A binder for this site on acetylglutamate kinase from Thalassotalea has to cover a chemically mixed surface. Exposed backbone in glycine-rich loops lies beside nonpolar patches and charges of both signs, and any polar group that the binder buries needs a partner to replace the water it loses. All structures and binding effects described here were predicted by computation, and none were measured.

Target sequence: MNPLVIKIGGAIMENAAALDNLFSVLLTLQKDRGVVIVHGGGCIVDEHLSQAGFSSDKINGLRVSAKEHMPIISGALAGTVNKQLVAQANSKSINAVGLALHDGNMVHCKPADKELGQVGIPSPANADILNSLLSSKSAKSANMLPIICSIGQLADGQLVNVNADDAAVAISELIDGELLLLTDVAGVKGANGEYLTSLNQQDAKQLITDGIIAGGMIAKVNAAFAAANRLRRSIAVTSWKAPEQLLTLHHGELLGTRIEPNE

Starting minibinder, 84 residues: DDDDEDDEGLSPEQRENRQFMRRLRRQMEELGIEFDSDEAFAEQFWVAMRLAGGDFDPDDADDEEWAAFYERAARKLARRLQAQ

This is the structural model for those sequences.
């Protein structure tokens, strides 16, 4: 059974009960498949920048990851957020391991839009550390859960911030993982208000034009299709609010809305 | 009247959402970039969101943040099309 790569966002990281539930479910799933978490920084990055006396500058609504801010950004993501998730997973009897994208040379990054500063585009490179953590029977005792923050590096050693969905895709490509995007909704609603079991890109664009997919959901759906297209396989979008439903993935069953790639 | 037929069966929220997207389309048309339909705009806007992304995480964004992201995507699309 392919490994499961789970991307989590900031909302669940602010909800200790939901995280405890998620980790309890992952402990069960780990009996039959490898599991990896990928996460971004949520609101902690802006909070740490403010505490250090920097303004959290945005250009047209997007964060600028200035080079002089990177020690604080990477410390928040790879330190505070990542290690808090590790500690919480360990409290649920998981053997969690905190990593960044560039650890073990797993992922290489190239610069993204220079208007946004130190932001990178990730590419998979070396799977050895994840294969050892997920597959080793002698180490396994073996509720090992890699928890990967969305910090990477450029070829010259400079650290970059990485879009967390792109990070999850790169990790999924690296280990041939199935990708699950955990968000605040159980799936994507269609025109009749019911959650869709699957969605193709043309229908998604029509639902956006009709105002049925709206607000922040437009960006979530767009990111999900970019992920599915890059992986050339369907991915799942569902909620962190009822993580026991993830147990259906144990037998390869459908969960949430399945986002279909273009052919 | 037939003018209301496109909005028939939509909630007030859904009608407001369609108007937001049409406002973005109008802003680009004021710059001289025309679209054959709302669907044609949505197609180009879909691509533009990939160009504007950076480290933006839609799971972390509040209402003001994703609206600003969409406006950035529209501006990047306008710049790209004007440069051609």
């Amino acid at each position: 059974m392919n490994p499961l790569v789970i991307k989590i966002g900031g909302a669940i990281m602010e909800n200790a009960a939901a995280l405890d539930n998620l980790f309890s479910v992952l402990l069960t799933l780990q009996k039959d498949r490898g599991v990896v978490i990928v996460h971004g920084g949520g609101c902690i990055v802006d909070e740490h920048l403010s505490q250090a006396g920097f303004s959290s500058d945005k250009i047209n609504g997007l964060r600028v990851s200035a080079k002089e801010h990177m020690p604080i950004i990477s410390g928040a993501l790879a330190g505070t957020v990542n290690k808090q998730l590790v500690a919480q997973a360990n409290s649920k009897s998981i053997n969690a391991v905190g990593l960044a994208l560039h650890d073990g040379n797993m992922v290489h990054c190239k610069p993204a839009d220079k208007e946004l500063g130190q932001v990178g585009i990730p590419s998979p490179a070396n799977a050895d550390i994840l294969n050892s953590l997920l597959s080793s029977k002698s180490a396994k005792s073996a509720n090992m859960l890699p928890i990967i923050c969305s910090i990477g590096q450029l070829a010259d050693g400079q650290l970059v911030n990485v879009n967390a969905d792109d990070a999850a895709v790169a990790i999924s490509e690296l280990i041939d993982g199935e990708l699950l995007l955990l968000t605040d909704v159980a799936g994507v609603k269609g025109a009749n208000g019911e959650y869709l079991t699957s969605l193709n890109q043309q229908d998604a664009k029509q639902l956006i034009t009709d105002g049925i997919i709206a607000g922040g959901m437009i960006a979530k759906v767009n990111a999900a299709f970019a992920a599915a297209n890059r992986l050339r396989r369907s991915i799942a979008v569902t909620s962190w609010k009822a993580p026991e439903q993830l147990l259906t993935l144990h037998h390869g069953e459908l969960l949430g809305t399945r986002i279909e790639p273009n052919e | 009247d037939d003018d209301d037929e496109d909005d028939e069966g939509l909630s007030p929220e859904q009608r407001e959402n369609r108007q937001f997207m049409r406002r973005l389309r109008r802003q680009m048309e004021e710059l001289g970039i025309e679209f054959d339909s709302d669907e044609a705009f949505a197609e180009q806007f879909w691509v533009a969101m990939r160009l504007a992304g950076g480290d933006f995480d839609p799971d972390d964004a509040d209402d003001e943040e994703w609206a600003a992201f969409y406006e950035r995507a529209a501006r990047k699309l306008a710049r790209r099309l004007q440069a051609q």

Each mutant was made from the best design so far, called the parent sequence, and compared with it. All edits were to the binder.

Mutant 1 changed Asp59 to Lys and ranked far worse. In the parent sequence, this loop aspartate formed a salt bridge with target Lys7 and a hydrogen bond with target Thr183, although it also lay near target Asp165. The mutant could not be placed reliably on the target. Reversing the charge probably turned attraction to Lys7 into repulsion, outweighing any relief near Asp165.

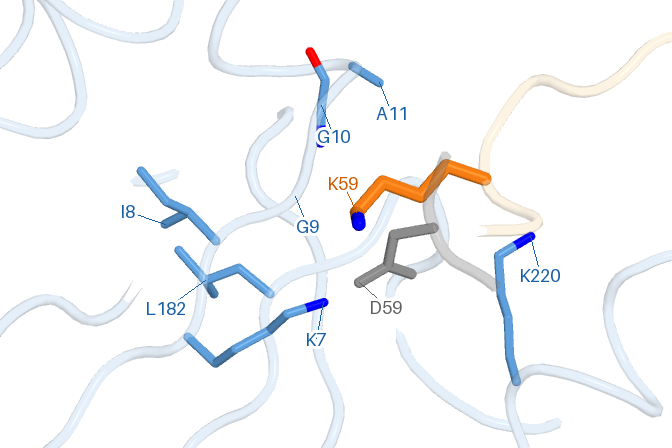
Asp59 to Lys near target Lys7, Gly10 and Leu182, with the old side chain in gray, the new one in orange and target residues in blue. Each close-up shows one of several predicted models, with close polar atoms joined by dashes; a bond that most other predictions lack is treated as absent in the text.

Mutant 2 combined Arg18 to Tyr with Gly53 to Leu, and the pair was expected to hurt greatly. Arg18, in helix 2, had rested against target Asp210 and Gly211, while Gly53, in helix 3, only grazed target Leu62. No dependable binding arrangement emerged. Losing a positive charge near Asp210 or fitting a branched side chain at position 53 could have been responsible, but the effects could not be separated.

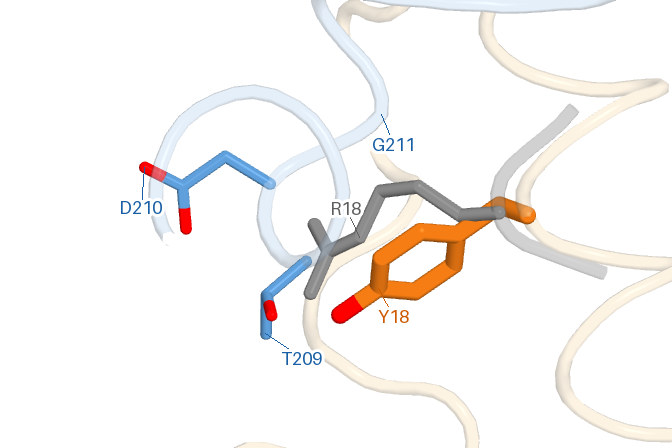
Arg18 to Tyr beside target Thr209, Asp210 and Gly211.

Mutant 3, Gln14 to Ile, ranked better. The glutamine in helix 2 had only brushed target Asp210, Gly211 and Ile212, whereas isoleucine settled against Gly211. Glycine leaves its backbone accessible, and a nonpolar side chain may have covered it at less cost than an amide with no hydrogen-bond partner. This mutant became the parent sequence.

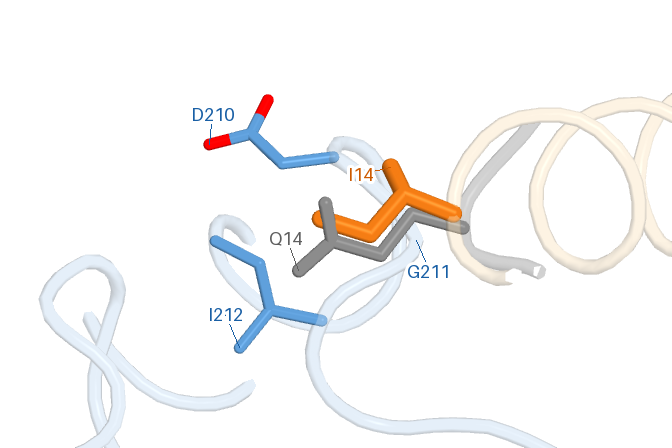
Gln14 to Ile beside target Asp210, Gly211 and Ile212.

In mutant 4, Trp46 to Arg was expected to hurt severely. From helix 3, the tryptophan had lain against target Gln201, Ala204, Lys205, Ile208, Val221, Asn222 and Phe225, and had hydrogen-bonded to Gln201. With arginine, the position of the binder became uncertain. A flexible cation was probably a poor substitute for a broad ring in this largely nonpolar pocket, especially next to Lys205.

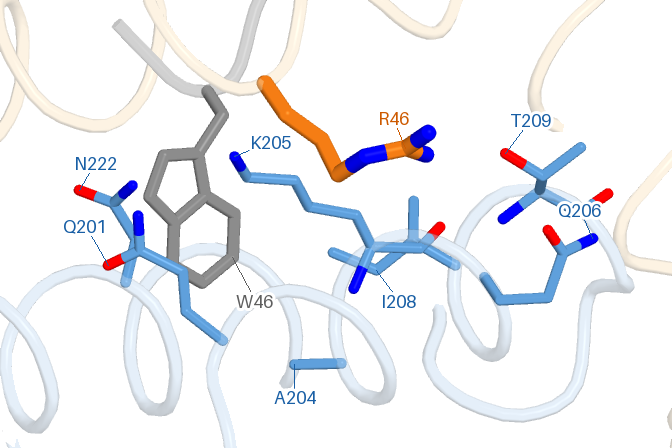
Trp46 to Arg, laid onto the earlier design's pose, among target Gln201, Lys205, Ile208 and Asn222.

Mutant 5 carried Asn17 to Glu and ranked far below the parent sequence. The asparagine in helix 2 had hydrogen-bonded to the backbone of target Gly211 and touched Ala214. Glutamate kept the Ala214 contact but bonded to the backbone of target Gly215 instead. Binder Arg18 gained a bond to the target Asp210 backbone, while binder Phe69 lost contact with target Leu62. An amide can donate a hydrogen bond to a backbone carbonyl and a carboxylate cannot, which may explain why the exchange was so costly.

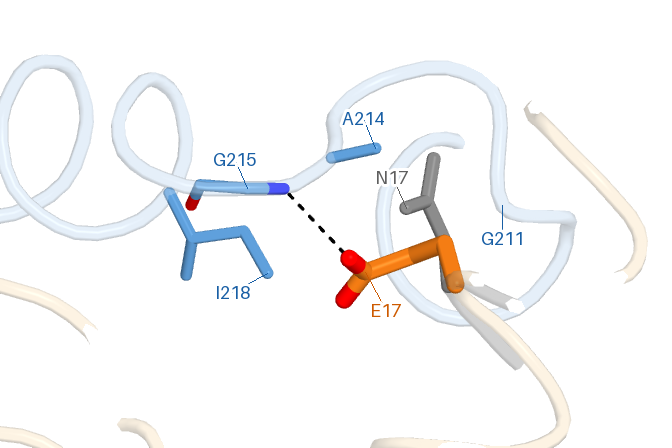
Asn17 to Glu near target Gly211, Ala214 and Gly215.

Mutant 6, Tyr70 to Val, ranked worse. This helix 4 tyrosine had hydrogen-bonded to the backbone of target Gly215 and Ala219 and leaned against Ile218. Valine made no lasting contact with the target, presumably because it lacked both the reach and the hydroxyl. Binder Trp66 picked up a contact with Ala219, but binder Arg75 lost its hydrogen bond to target Asn60.

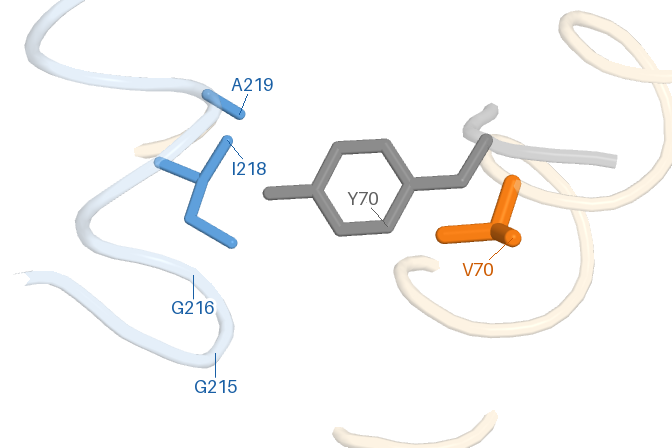
Tyr70 to Val facing target Gly215, Ile218 and Ala219.

The edit in mutant 7, Ala68 to Glu, left the ranking about the same. Alanine in helix 4 had touched target Gly61, and glutamate formed a salt bridge with target Lys58 instead. Meanwhile, the bridge from binder Arg72 to target Asp113 disappeared, as did the contact of binder Phe69 with target Leu62. These losses may have offset the new ion pair, and the edit was not kept.

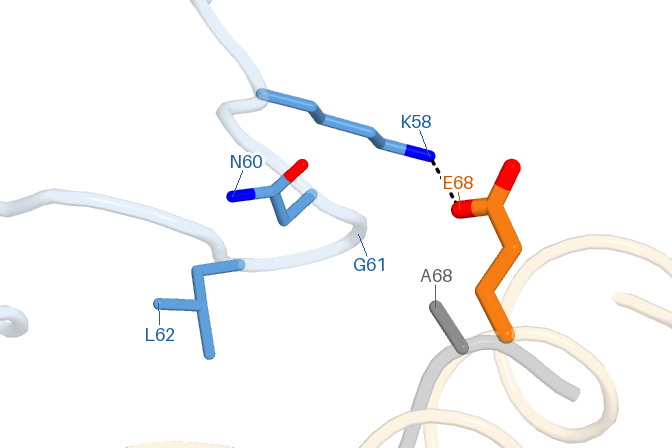
Ala68 to Glu near target Lys58 and Gly61.

Mutant 8 changed Arg72 to Tyr, which was expected to help. The arginine in helix 4 had formed salt bridges with target Asp113 and Glu115 and lain against Leu62 and Leu116. Tyrosine gave up those bridges, rested against target Asn60 and Leu62, and hydrogen-bonded to Glu115. Binder Arg79 now paired with Glu115, and binder Asp55 with target Arg63. The ring plausibly suited the leucine surface while its hydroxyl served the neighboring acid. Tyr72 joined Ile14 in the parent sequence.

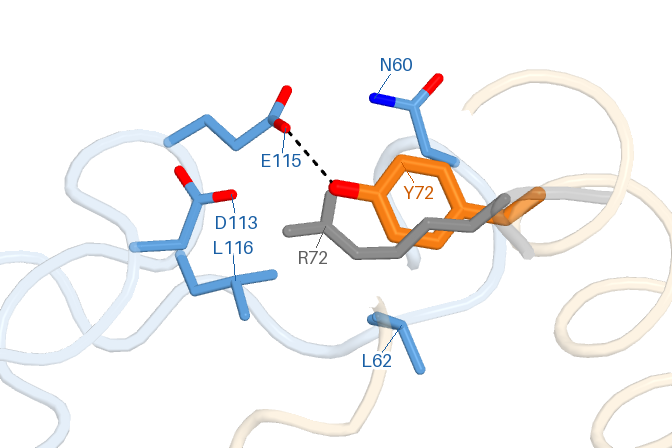
Arg72 to Tyr among target Asn60, Leu62, Asp113 and Glu115.

For mutant 9, Glu39 to Ala, the ranking was essentially unchanged. Glutamate in helix 3 had lain against target Thr209, which alanine scarcely reached. The links from binder Tyr72 and Arg79 to target Glu115 also dropped out. The result suggested that Glu39 contributed little, and the parent sequence was retained.

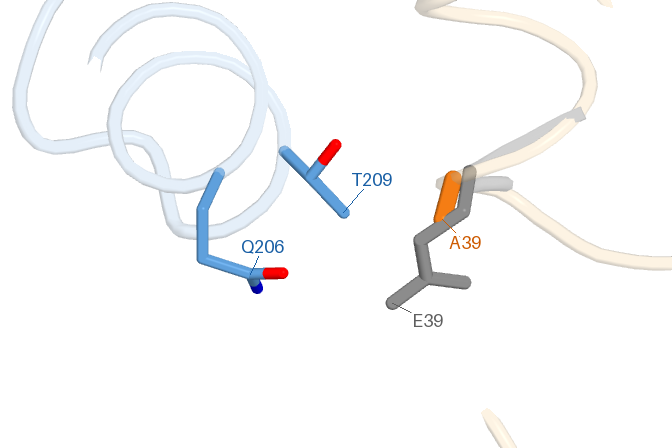
Glu39 to Ala near target Gln206 and Thr209.

Asp38 to Leu, in mutant 10, ranked much worse. The aspartate had made only marginal contact with target Thr209, and leucine sat more closely against it. The contacts did not explain the decline. One possibility was that aspartate stabilized the beginning of binder helix 3, as acidic residues often do at the amino end of a helix.

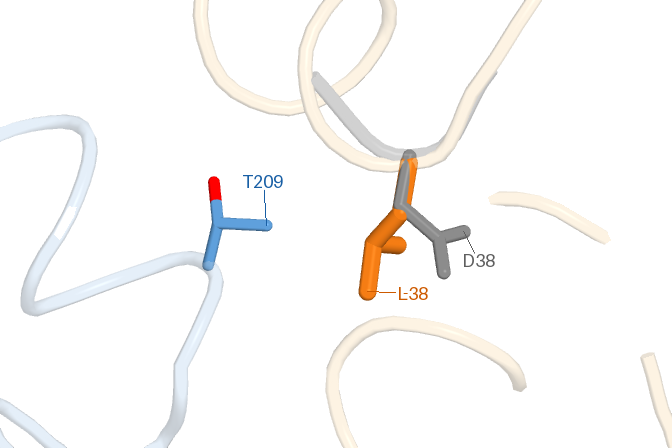
Asp38 to Leu beside target Thr209.

Mutant 11, Phe69 to Leu, was expected to hurt. Both side chains reached from helix 4 to target Leu62. Binder Ile14, Met49 and Arg75 gained contacts, but binder Arg50 lost its hydrogen bond to target Asn222, and binder Asp55 its salt bridge to target Arg63. The smaller side chain may have filled the space less well and let the interface shift.

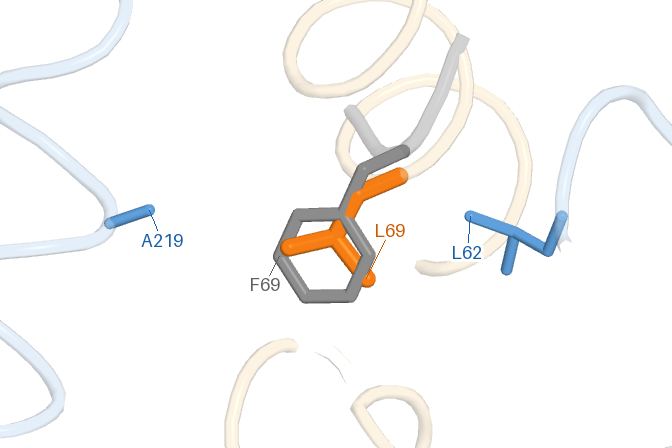
Phe69 to Leu near target Leu62 and Ala219.

Mutant 12 paired Ala42 to Val with Trp46 to Phe and ranked about level with the parent sequence. In helix 3, valine made fuller contact than alanine with target Lys205 and Thr209 and also reached Ile208. Phenylalanine kept most of the tryptophan's pocket contacts, losing target Ala204. A smaller aromatic ring thus appeared tolerable, although valine may have compensated for it. Neither edit was carried forward.

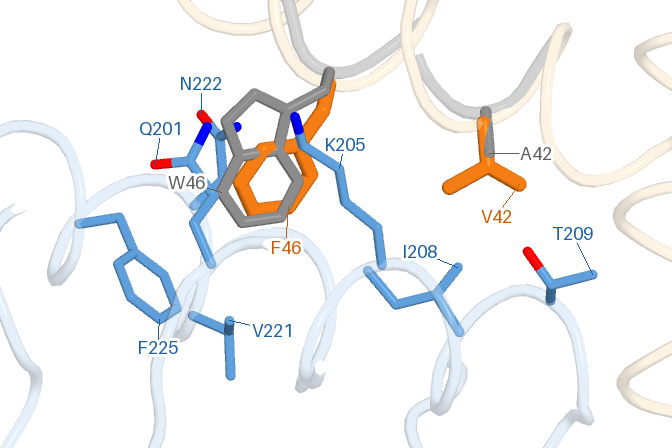
Trp46 to Phe and Ala42 to Val against target Lys205, Ile208, Thr209 and Phe225.

Together, Gly53 to Lys and Trp66 to Phe made mutant 13 rank better. Where glycine had offered almost no contact, lysine formed a salt bridge with target Asp166. In helix 4, phenylalanine lay against target Gly216 and Ala219, whereas tryptophan had covered Gly215 and Gly216. Binder Met21, Phe69 and Tyr72 gained nonpolar contacts, while binder Arg50, Asp55 and Glu65 lost polar ones. The new ion pair, a closer fit of the smaller ring, or both could have accounted for the gain. Both edits entered the parent sequence.

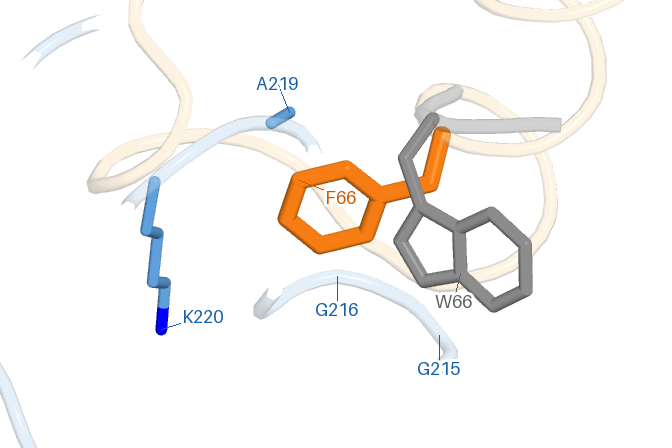
Trp66 to Phe beside target Gly215, Gly216 and Ala219.

Mutant 14 combined Lys53 to Asn with Arg79 to Val and made no clear difference to the ranking. Asparagine exchanged the salt bridge to target Asp166 for a hydrogen bond to target Asn163. In helix 4, valine lost the arginine's bridge to target Glu115 and had no consistent partner. Binder Arg50 regained its bond to target Asn222. Neither salt bridge appeared essential in this combination, and the parent sequence stood.

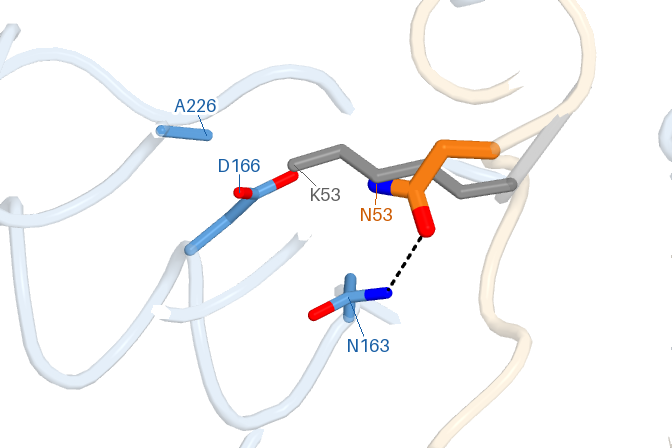
Lys53 to Asn near target Asn163 and Asp166.

The best design overall was mutant 13, which carried Gln14 to Ile, Gly53 to Lys, Trp66 to Phe and Arg72 to Tyr. It ranked far better than the starting design, and its interface was predicted with confidence.

Final sequence: DDDDEDDEGLSPEIRENRQFMRRLRRQMEELGIEFDSDEAFAEQFWVAMRLAKGDFDPDDADDEEFAAFYEYAARKLARRLQAQ

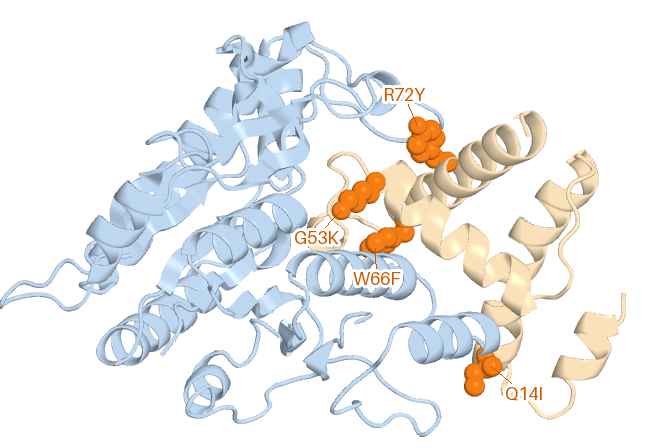
The final complex, with the target in pale blue, the binder in pale orange and side chains that differ from the start as orange spheres.

The predictions favored an interface built on aromatic side chains and well-placed polar groups. Binder position 46 called for an aromatic ring in the pocket around target Ile208, Val221 and Phe225. Target Leu62 was best served by binder Phe69 and Tyr72, and the backbone of target Gly215 and Ala219 by binder Tyr70. Near target Gly211, the preferred binder residues were a nonpolar Ile14 and a neutral, hydrogen-bonding Asn17, while target Lys7 was matched by an acid at binder position 59. Binder Lys53 and Phe66 were supported only as a pair.

The edits to avoid were a positive charge at binder position 46 or 59, an acid at 17, smaller aliphatic residues at 69 or 70, Asp38 to Leu, and Arg18 to Tyr combined with Gly53 to Leu. Gaining or losing a salt bridge at binder position 68 or 79 mattered little to predicted binding in the mutants tried.